Student: The target is a periplasmic heavy metal sensor from Acidithiobacillaceae.

Target sequence: MRKTLFSLFTLSALALAPMASMAADMPPPDHAPMQRPMHGGPRAEWMKNAPVPMLMPIVWRHAIELKLTPQQESQLETWRKDQKAQWETKRQTMESHNHALQTALLRGETGSALKPLEDAVLADHQAMLQRGIAQVDFVHKLLNAEQWQKVTAIYAKMEKGPKWGGWHKP

Starting minibinder: MKITEEEKKEIKEKLGPLAVEAAMIYLAQGGNFDDKEFLKDYANELPDDEISEENRKFFLKLAENAPESLIDYMIELMKEAGQ

The predicted pose of the binder on its target:
Amino acid sequence: MRKTLFSLFTLSALALAPMASMAADMPPPDHAPMQRPMHGGPRAEWMKNAPVPMLMPIVWRHAIELKLTPQQESQLETWRKDQKAQWETKRQTMESHNHALQTALLRGETGSALKPLEDAVLADHQAMLQRGIAQVDFVHKLLNAEQWQKVTAIYAKMEKGPKWGGWHKP
Amino acid sequence: MKITEEEKKEIKEKLGPLAVEAAMIYLAQGGNFDDKEFLKDYANELPDDEISEENRKFFLKLAENAPESLIDYMIELMKEAGQ
């Protein structure tokens, strides 16, 4: 029962690309809302180690401490909106690739018949990694050296402390 | 649809730290979600000892009715918390 966001890291970004589209193709599951997140969700994915440090939330959260200029803030917002728009289209394509491979496997296809379908799924995973690397590169180029050093120091503290940055508690 | 100023006060009071966390997670993935789905999945993922059932229902109601406005306000709260 992984229909909802089984929410693996970038998988959750992929696999849950159009819930509406998936819902149209599947019978409604029995819902116990509290049990669905037991398989992982956005918070669980945030807490996993990943090779790419996601710096954008640190920059946004600490914008005043970093002394971001209005131009830097504008460029961050433009970047965020552009990435979201591009990703919505890519999410649908990636879901199509996942579905095609699943369908072929369930039909018993093997060997070289699967290769193009496997390659499409692998290329999607590579693109996701490259997108994360590009985010780091964008932040590095946007920020001056002092701002960059603060961001990396904040990231290092977050890795050693509570997973969500623990200095604010309710 | 947009959340009201009264709802913003209630969100900050009842959900503040959770809203900040959700904004951090949302931005860490570049907003690569359907906004409504993200908010619902986040709210449902929270264990009962981190959110009361009343506050979970409030979060889910906002997610259903005004998901984009809720995301925007959670980002505002995250920026306030980083001051």

Tutor: None of these binders has been made or tested, so every structure and binding effect is a prediction.

Student: The binder's Ala66 sits in a loop with no steady target contact. Does A66P tighten or loosen binding?

Tutor: Tightens it, by the look of the prediction, so this becomes the working design. Pro66 makes no steady contact either, but the pose shifts. Binder Leu27 gains target Met56, and binder Gly30's backbone hydrogen-bonds to target Arg131, though binder Asp72 nears the target's like-charged Glu77. Proline may help by stiffening the loop.

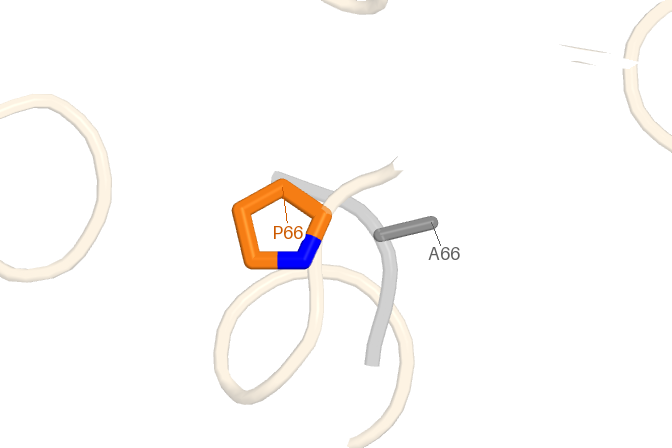
A66P, with no target residue close enough to draw; close-ups show old side chains gray, new ones orange and target residues blue. Here and below, any dashes link polar atoms that lie close in one sampled model; a bond that most other predictions lack is treated as absent in the text.

Student: Binder loop residue Asn32 rests against target Trp87 and hydrogen-bonds to Arg131. What would you anticipate from N32I?

Tutor: A large predicted decline, with no reliable placement on the target. Isoleucine's side chain cannot hydrogen-bond, which probably matters here.

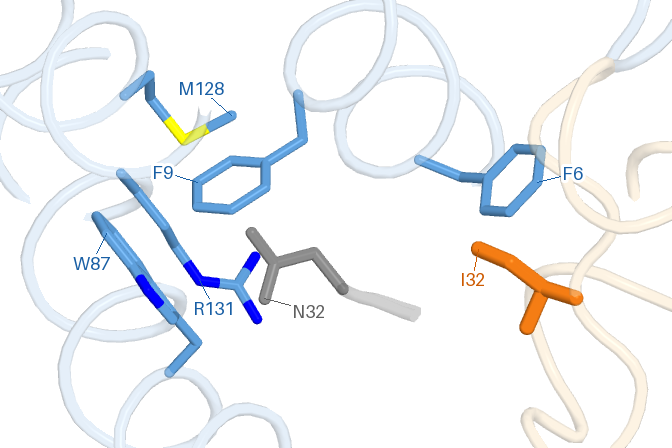
N32I overlaid on the earlier pose, near target Trp87, Met128 and Arg131.

Student: Glu37, in the binder's second helix, touches target Met1. Is E37Q a good or bad idea?

Tutor: Bad; predicted binding drops. Gln37 has no steady contact, and the shifted pose loses binder Gly30's bond to target Arg131. Binder Asp48 gains a salt bridge to target Arg36, but binder Arg56 also approaches that positive charge, perhaps offsetting it.

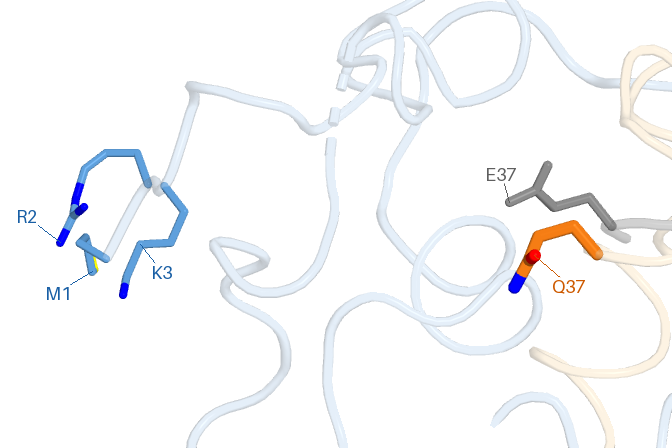
E37Q beside target Met1, Arg2 and Lys3.

Student: Binder Met78, in helix four, lies against target Trp60 and Arg61. With Asn32 also changed, how would N32I/M78V fare?

Tutor: Likely far worse than the working design, with no convincing pose. N32I did that alone, so we learn little about valine.

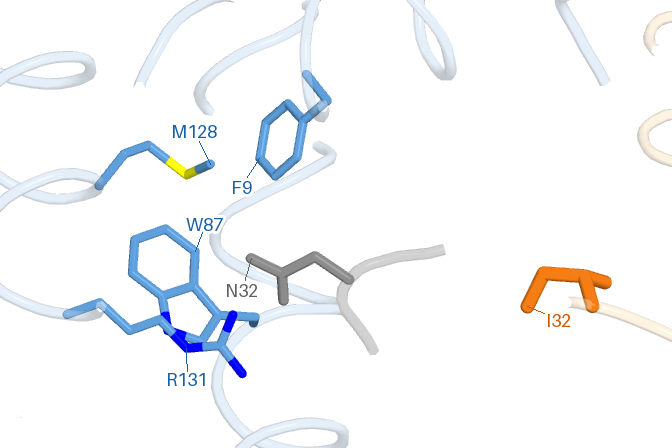
N32I overlaid on the earlier pose, near target Phe9, Trp87 and Arg131.

Student: Binder loop residue Pro47 grazes target Arg43. Does P47Y bring stronger binding?

Tutor: No, modelled binding weakens. Tyr47 reaches target Met38, but binder Ile25, Phe38 and Asp41 all lose target Pro42. The bulky ring may draw the binder away from better packing.

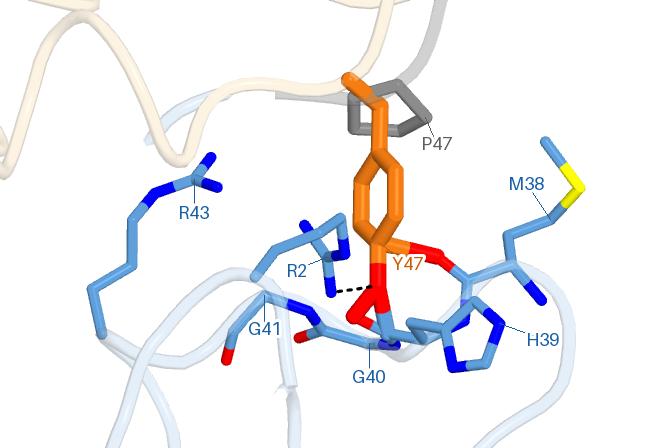
P47Y near target Met38, Gly41 and Arg43.

Student: Met24, in the binder's first helix, contacts target Pro57, Arg61 and Trp167. Does M24E favour or disfavour binding?

Tutor: The prediction strongly disfavours it, giving no dependable pose. Despite the nearby arginine, burying a charge against proline and tryptophan is probably costly.

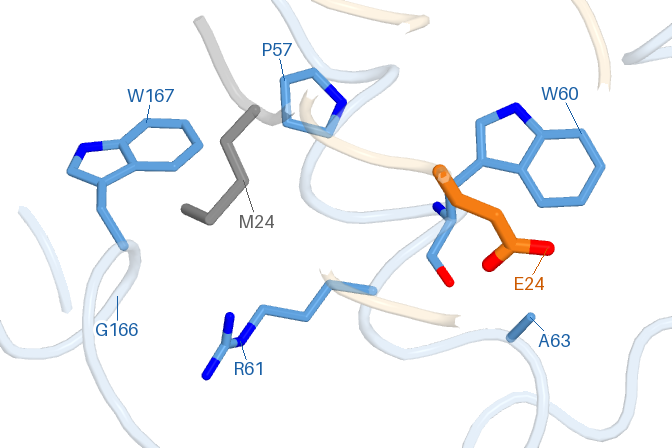
M24E overlaid on the earlier pose, near target Pro57, Arg61 and Trp167.

Student: Binder Glu7, in helix one, lacks steady contacts, while Met78 meets target Trp60 and Arg61. Is binding tighter or looser with E7L/M78V?

Tutor: Much looser, the prediction suggests, and the binder finds no clear placement. Losing a surface charge or shortening Met78 could be responsible; this variant cannot separate them.

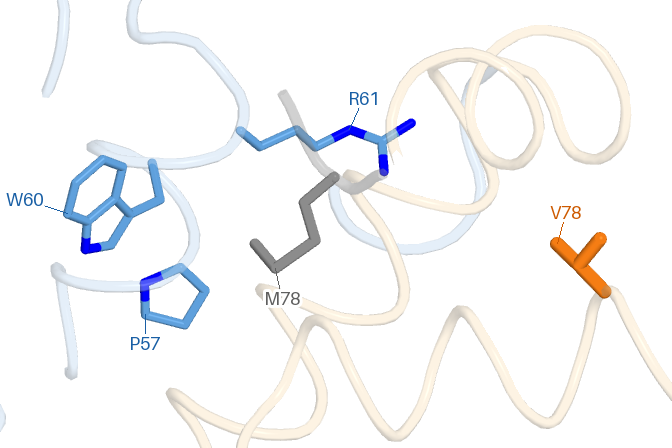
M78V overlaid on the earlier pose, near target Pro57, Trp60 and Arg61.

Student: What about N32I/F58L? Binder Asn32 holds target Trp87 and Arg131, while binder Phe58, in helix three, has no steady target contact.

Tutor: A steep decline is predicted. Ile32 trades those partners for target Met128, Leu58 stays off the interface, and the shifted pose separates binder Ile75 from target Arg80. All three Ile32 variants suggest that hydrophobic packing cannot replace asparagine's hydrogen bond.

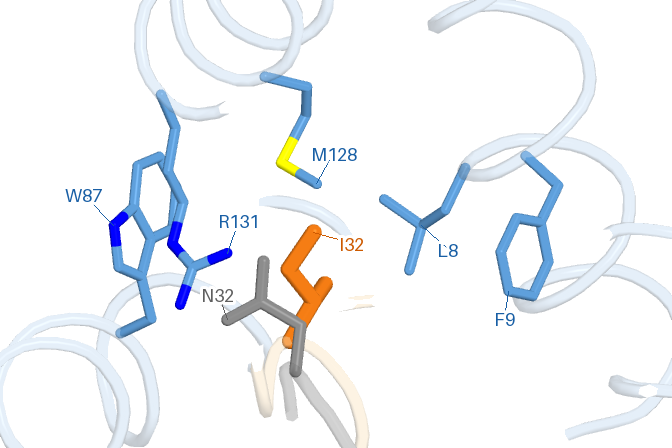
N32I near target Trp87, Met128 and Arg131.

Student: Binder Val20, in helix one, brushes target Arg61, and binder Tyr42, in helix two, brushes target Pro42 and Arg43. Is V20I/Y42V a good idea?

Tutor: No, computed affinity falls sharply and the pose becomes uncertain. Such light contacts don't explain that; either mutation might disturb the binder's own packing.

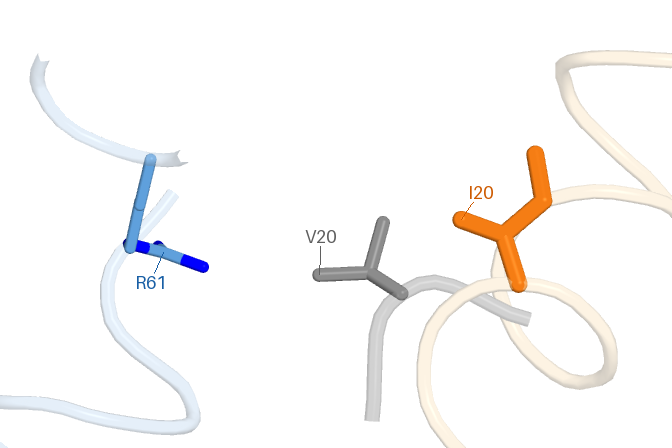
V20I overlaid on the earlier pose, beside target Arg61.

Student: Asp35, in the binder's second helix, forms a salt bridge with target Lys84. How would D35E compare with the working design?

Tutor: It is expected to be far worse. Glu35 loses the bridge, and the shifted pose also breaks the one between binder Lys79 and target Glu73. The charge is unchanged, so side-chain length seems to matter.

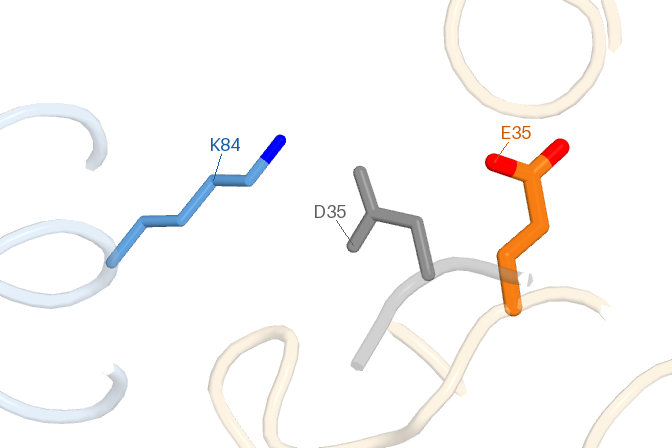
D35E beside target Lys84.

Student: Binder Ala28, in helix one, sits against target Trp46 and Pro57; binder Lys61, in helix three, has no steady contact. Does A28S/K61N strengthen binding?

Tutor: Yes, stronger binding is predicted, and both mutations join the working design. Ser28 keeps only Trp46, Asn61 stays off the interface, and binder Met24 loses target Pro57. These contacts don't explain the gain, and neither mutation can be credited alone.

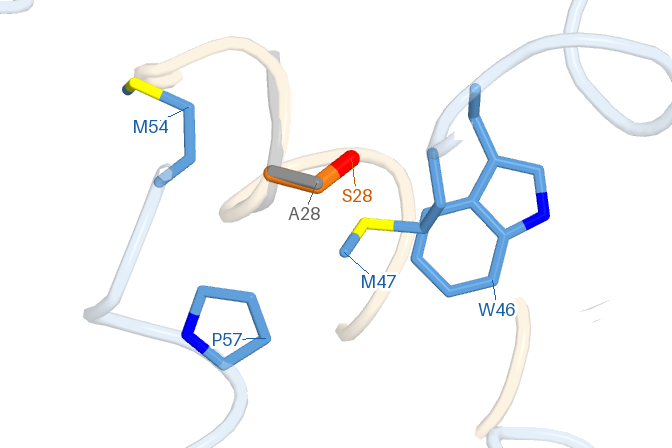
A28S near target Trp46, Met54 and Pro57.

Student: Binder Leu27, in helix one, covers target Met56, Pro57 and Trp60, and binder loop residue Leu46 touches target Arg43. Does L27T/L46F favour binding?

Tutor: It is heavily disfavoured in the prediction. Thr27 keeps only Trp60, while Phe46 still meets Arg43. The pose shifts, with binder Met24 and Ser28 reaching target Pro57 and binder Lys79 leaving target Ala63. Threonine may be too small and polar here, though Phe46 could contribute.

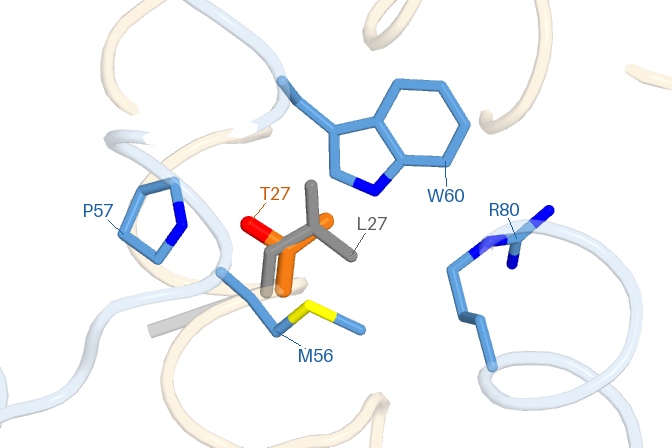
L27T near target Met56, Pro57 and Trp60.

Student: Binder Ser28 touches target Trp46. Binder Lys79, in helix four, lies along target Trp60 and Ala63 and pairs with Glu73. Does S28I/K79L tighten or loosen things?

Tutor: Predicted binding loosens greatly, with no trustworthy pose. Isoleucine may crowd a spot suited to small residues, and leucine cannot form the salt bridge. Either could be the cause.

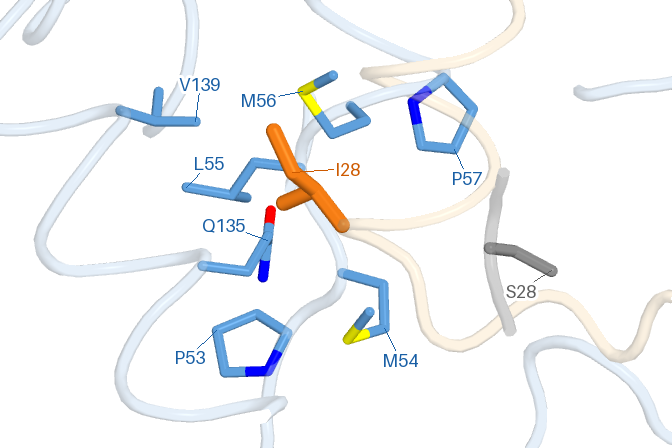
S28I overlaid on the earlier pose, near target Met54, Met56 and Pro57.

Student: Binder Pro47 skims target Arg43, and binder Met78 now contacts target Pro57, Trp60 and Arg61. What would you expect from P47S/M78V?

Tutor: A predicted improvement, so both are carried forward. Ser47 has no steady contact, Val78 keeps Trp60 and Arg61, and binder Met24 regains target Pro57. Valine may leave Met24 more room, but the credit could belong to serine. The earlier Val78 losses may reflect their partner mutations or the older background.

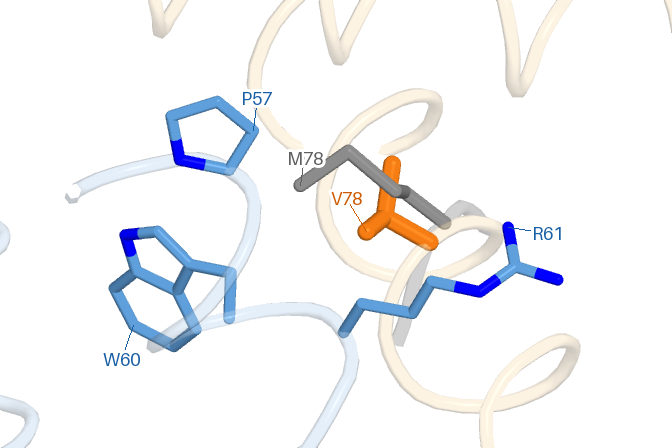
M78V near target Pro57, Trp60 and Arg61.

Student: Binder Glu21, in helix one, salt-bridges target Arg43 and hydrogen-bonds to His168. Binder Met24 nestles among target Trp46, Pro57, Arg61 and Trp167. Good idea or bad, E21F/M24D?

Tutor: Bad; modelled binding drops steeply, without a settled pose. Phenylalanine cannot make those polar bonds, and aspartate puts charge where glutamate was already unfavourable. Both plausibly hurt.

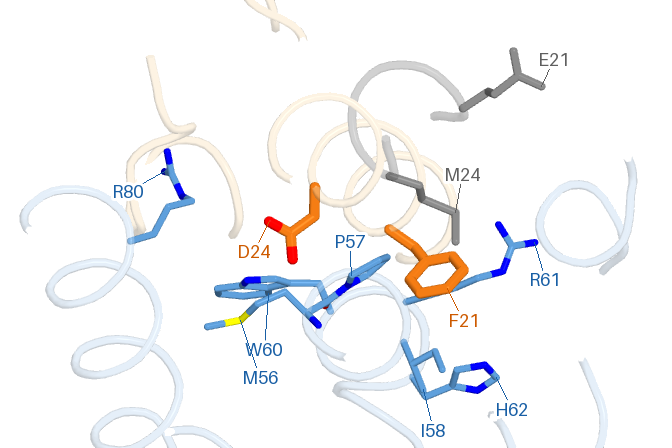
E21F/M24D overlaid on the earlier pose, near target Pro57, Trp60 and Arg61.

Student: Asp72, in the binder's fourth helix, is close to target Glu77 and salt-bridges Arg80 and Lys81. How would D72Y fare?

Tutor: Likely far worse, as no credible pose is predicted. The salt bridges probably outweigh the repulsion from Glu77, and tyrosine's bulk may not fit.

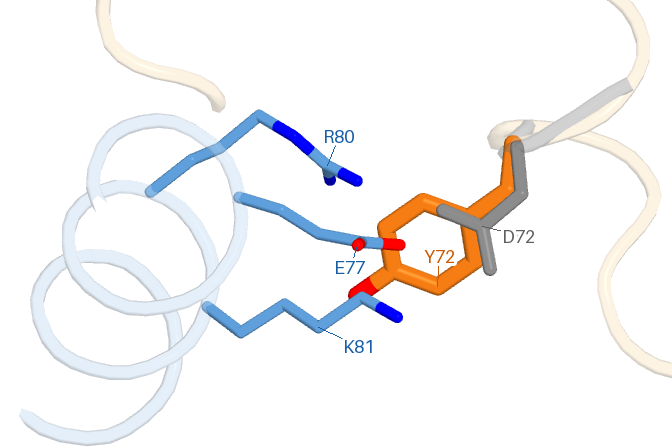
D72Y overlaid on the earlier pose, near target Glu77, Arg80 and Lys81.

Student: Back to binder Leu27, against target Met56, Pro57 and Trp60. Does L27M give stronger binding?

Tutor: No, predicted binding weakens. Met27 loses Met56, and binder Met24 loses target Trp46, although binder Ile75 gains a backbone hydrogen bond to target Trp60. Leucine's branched shape seems to fit better.

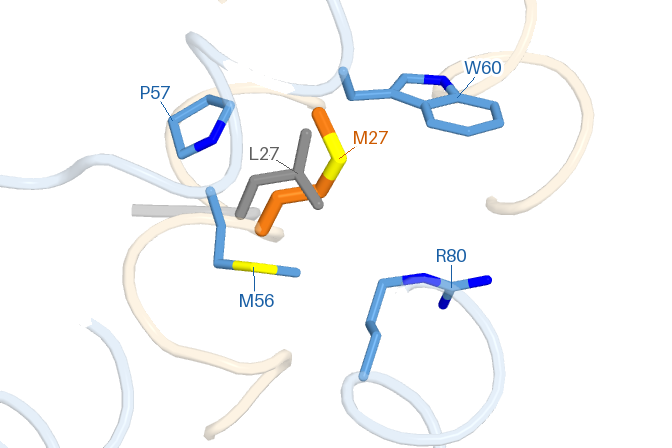
L27M near target Met56, Pro57 and Trp60.

Student: Binder Glu21 bonds to target Arg43 and His168, and Leu27 fills that same hydrophobic patch. Is E21G/L27S favourable or unfavourable?

Tutor: Very unfavourable in the prediction, with no reliable pose. Glycine gives up the polar bonds and may destabilize the helix, while serine offers little packing. Their shares can't be separated.

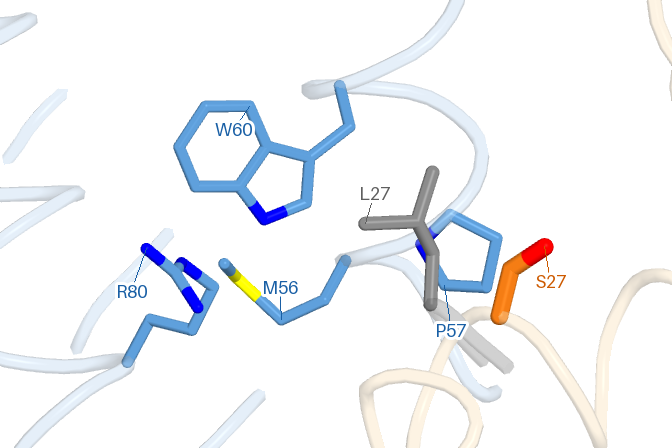
L27S overlaid on the earlier pose, near target Met56, Pro57 and Trp60.

Student: Which design is best overall?

Tutor: The one carrying A28S/P47S/K61N/A66P/M78V. It has a confidently modelled interface and is predicted to bind far better than the start.

Its sequence: MKITEEEKKEIKEKLGPLAVEAAMIYLSQGGNFDDKEFLKDYANELSDDEISEENRKFFLNLAENPPESLIDYMIELVKEAGQ

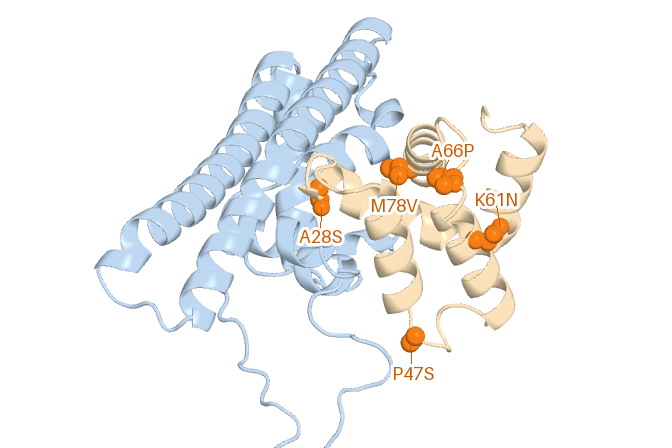
The final complex, with the target pale blue, the binder pale orange and changed side chains as orange spheres.

Student: So what does this target want from a binder?

Tutor: The predictions favour a hydrophobic centre, with binder Met24, Ile25, Leu27 and Val78 covering target Trp46, Met56, Pro57 and Trp60, and a small residue at binder position 28.

Around it, they favour matched polar partners. Binder Glu21 pairs with target Arg43, binder Asn32 with target Arg131, and binder Asp35 with target Lys84. On helix four, Asp72 meets the target's Arg80 and Lys81, and Lys79 its Glu73. Away from the interface, proline suits the binder's loop at 66.

In the binder, they argue against acidic residues at 24, replacing Leu27, isoleucine at 32, lengthening Asp35, neutralizing Glu37, and tyrosine at 47 or 72. The preferences at 21, 28, 78 and 79 are less certain, because those positions only changed alongside others.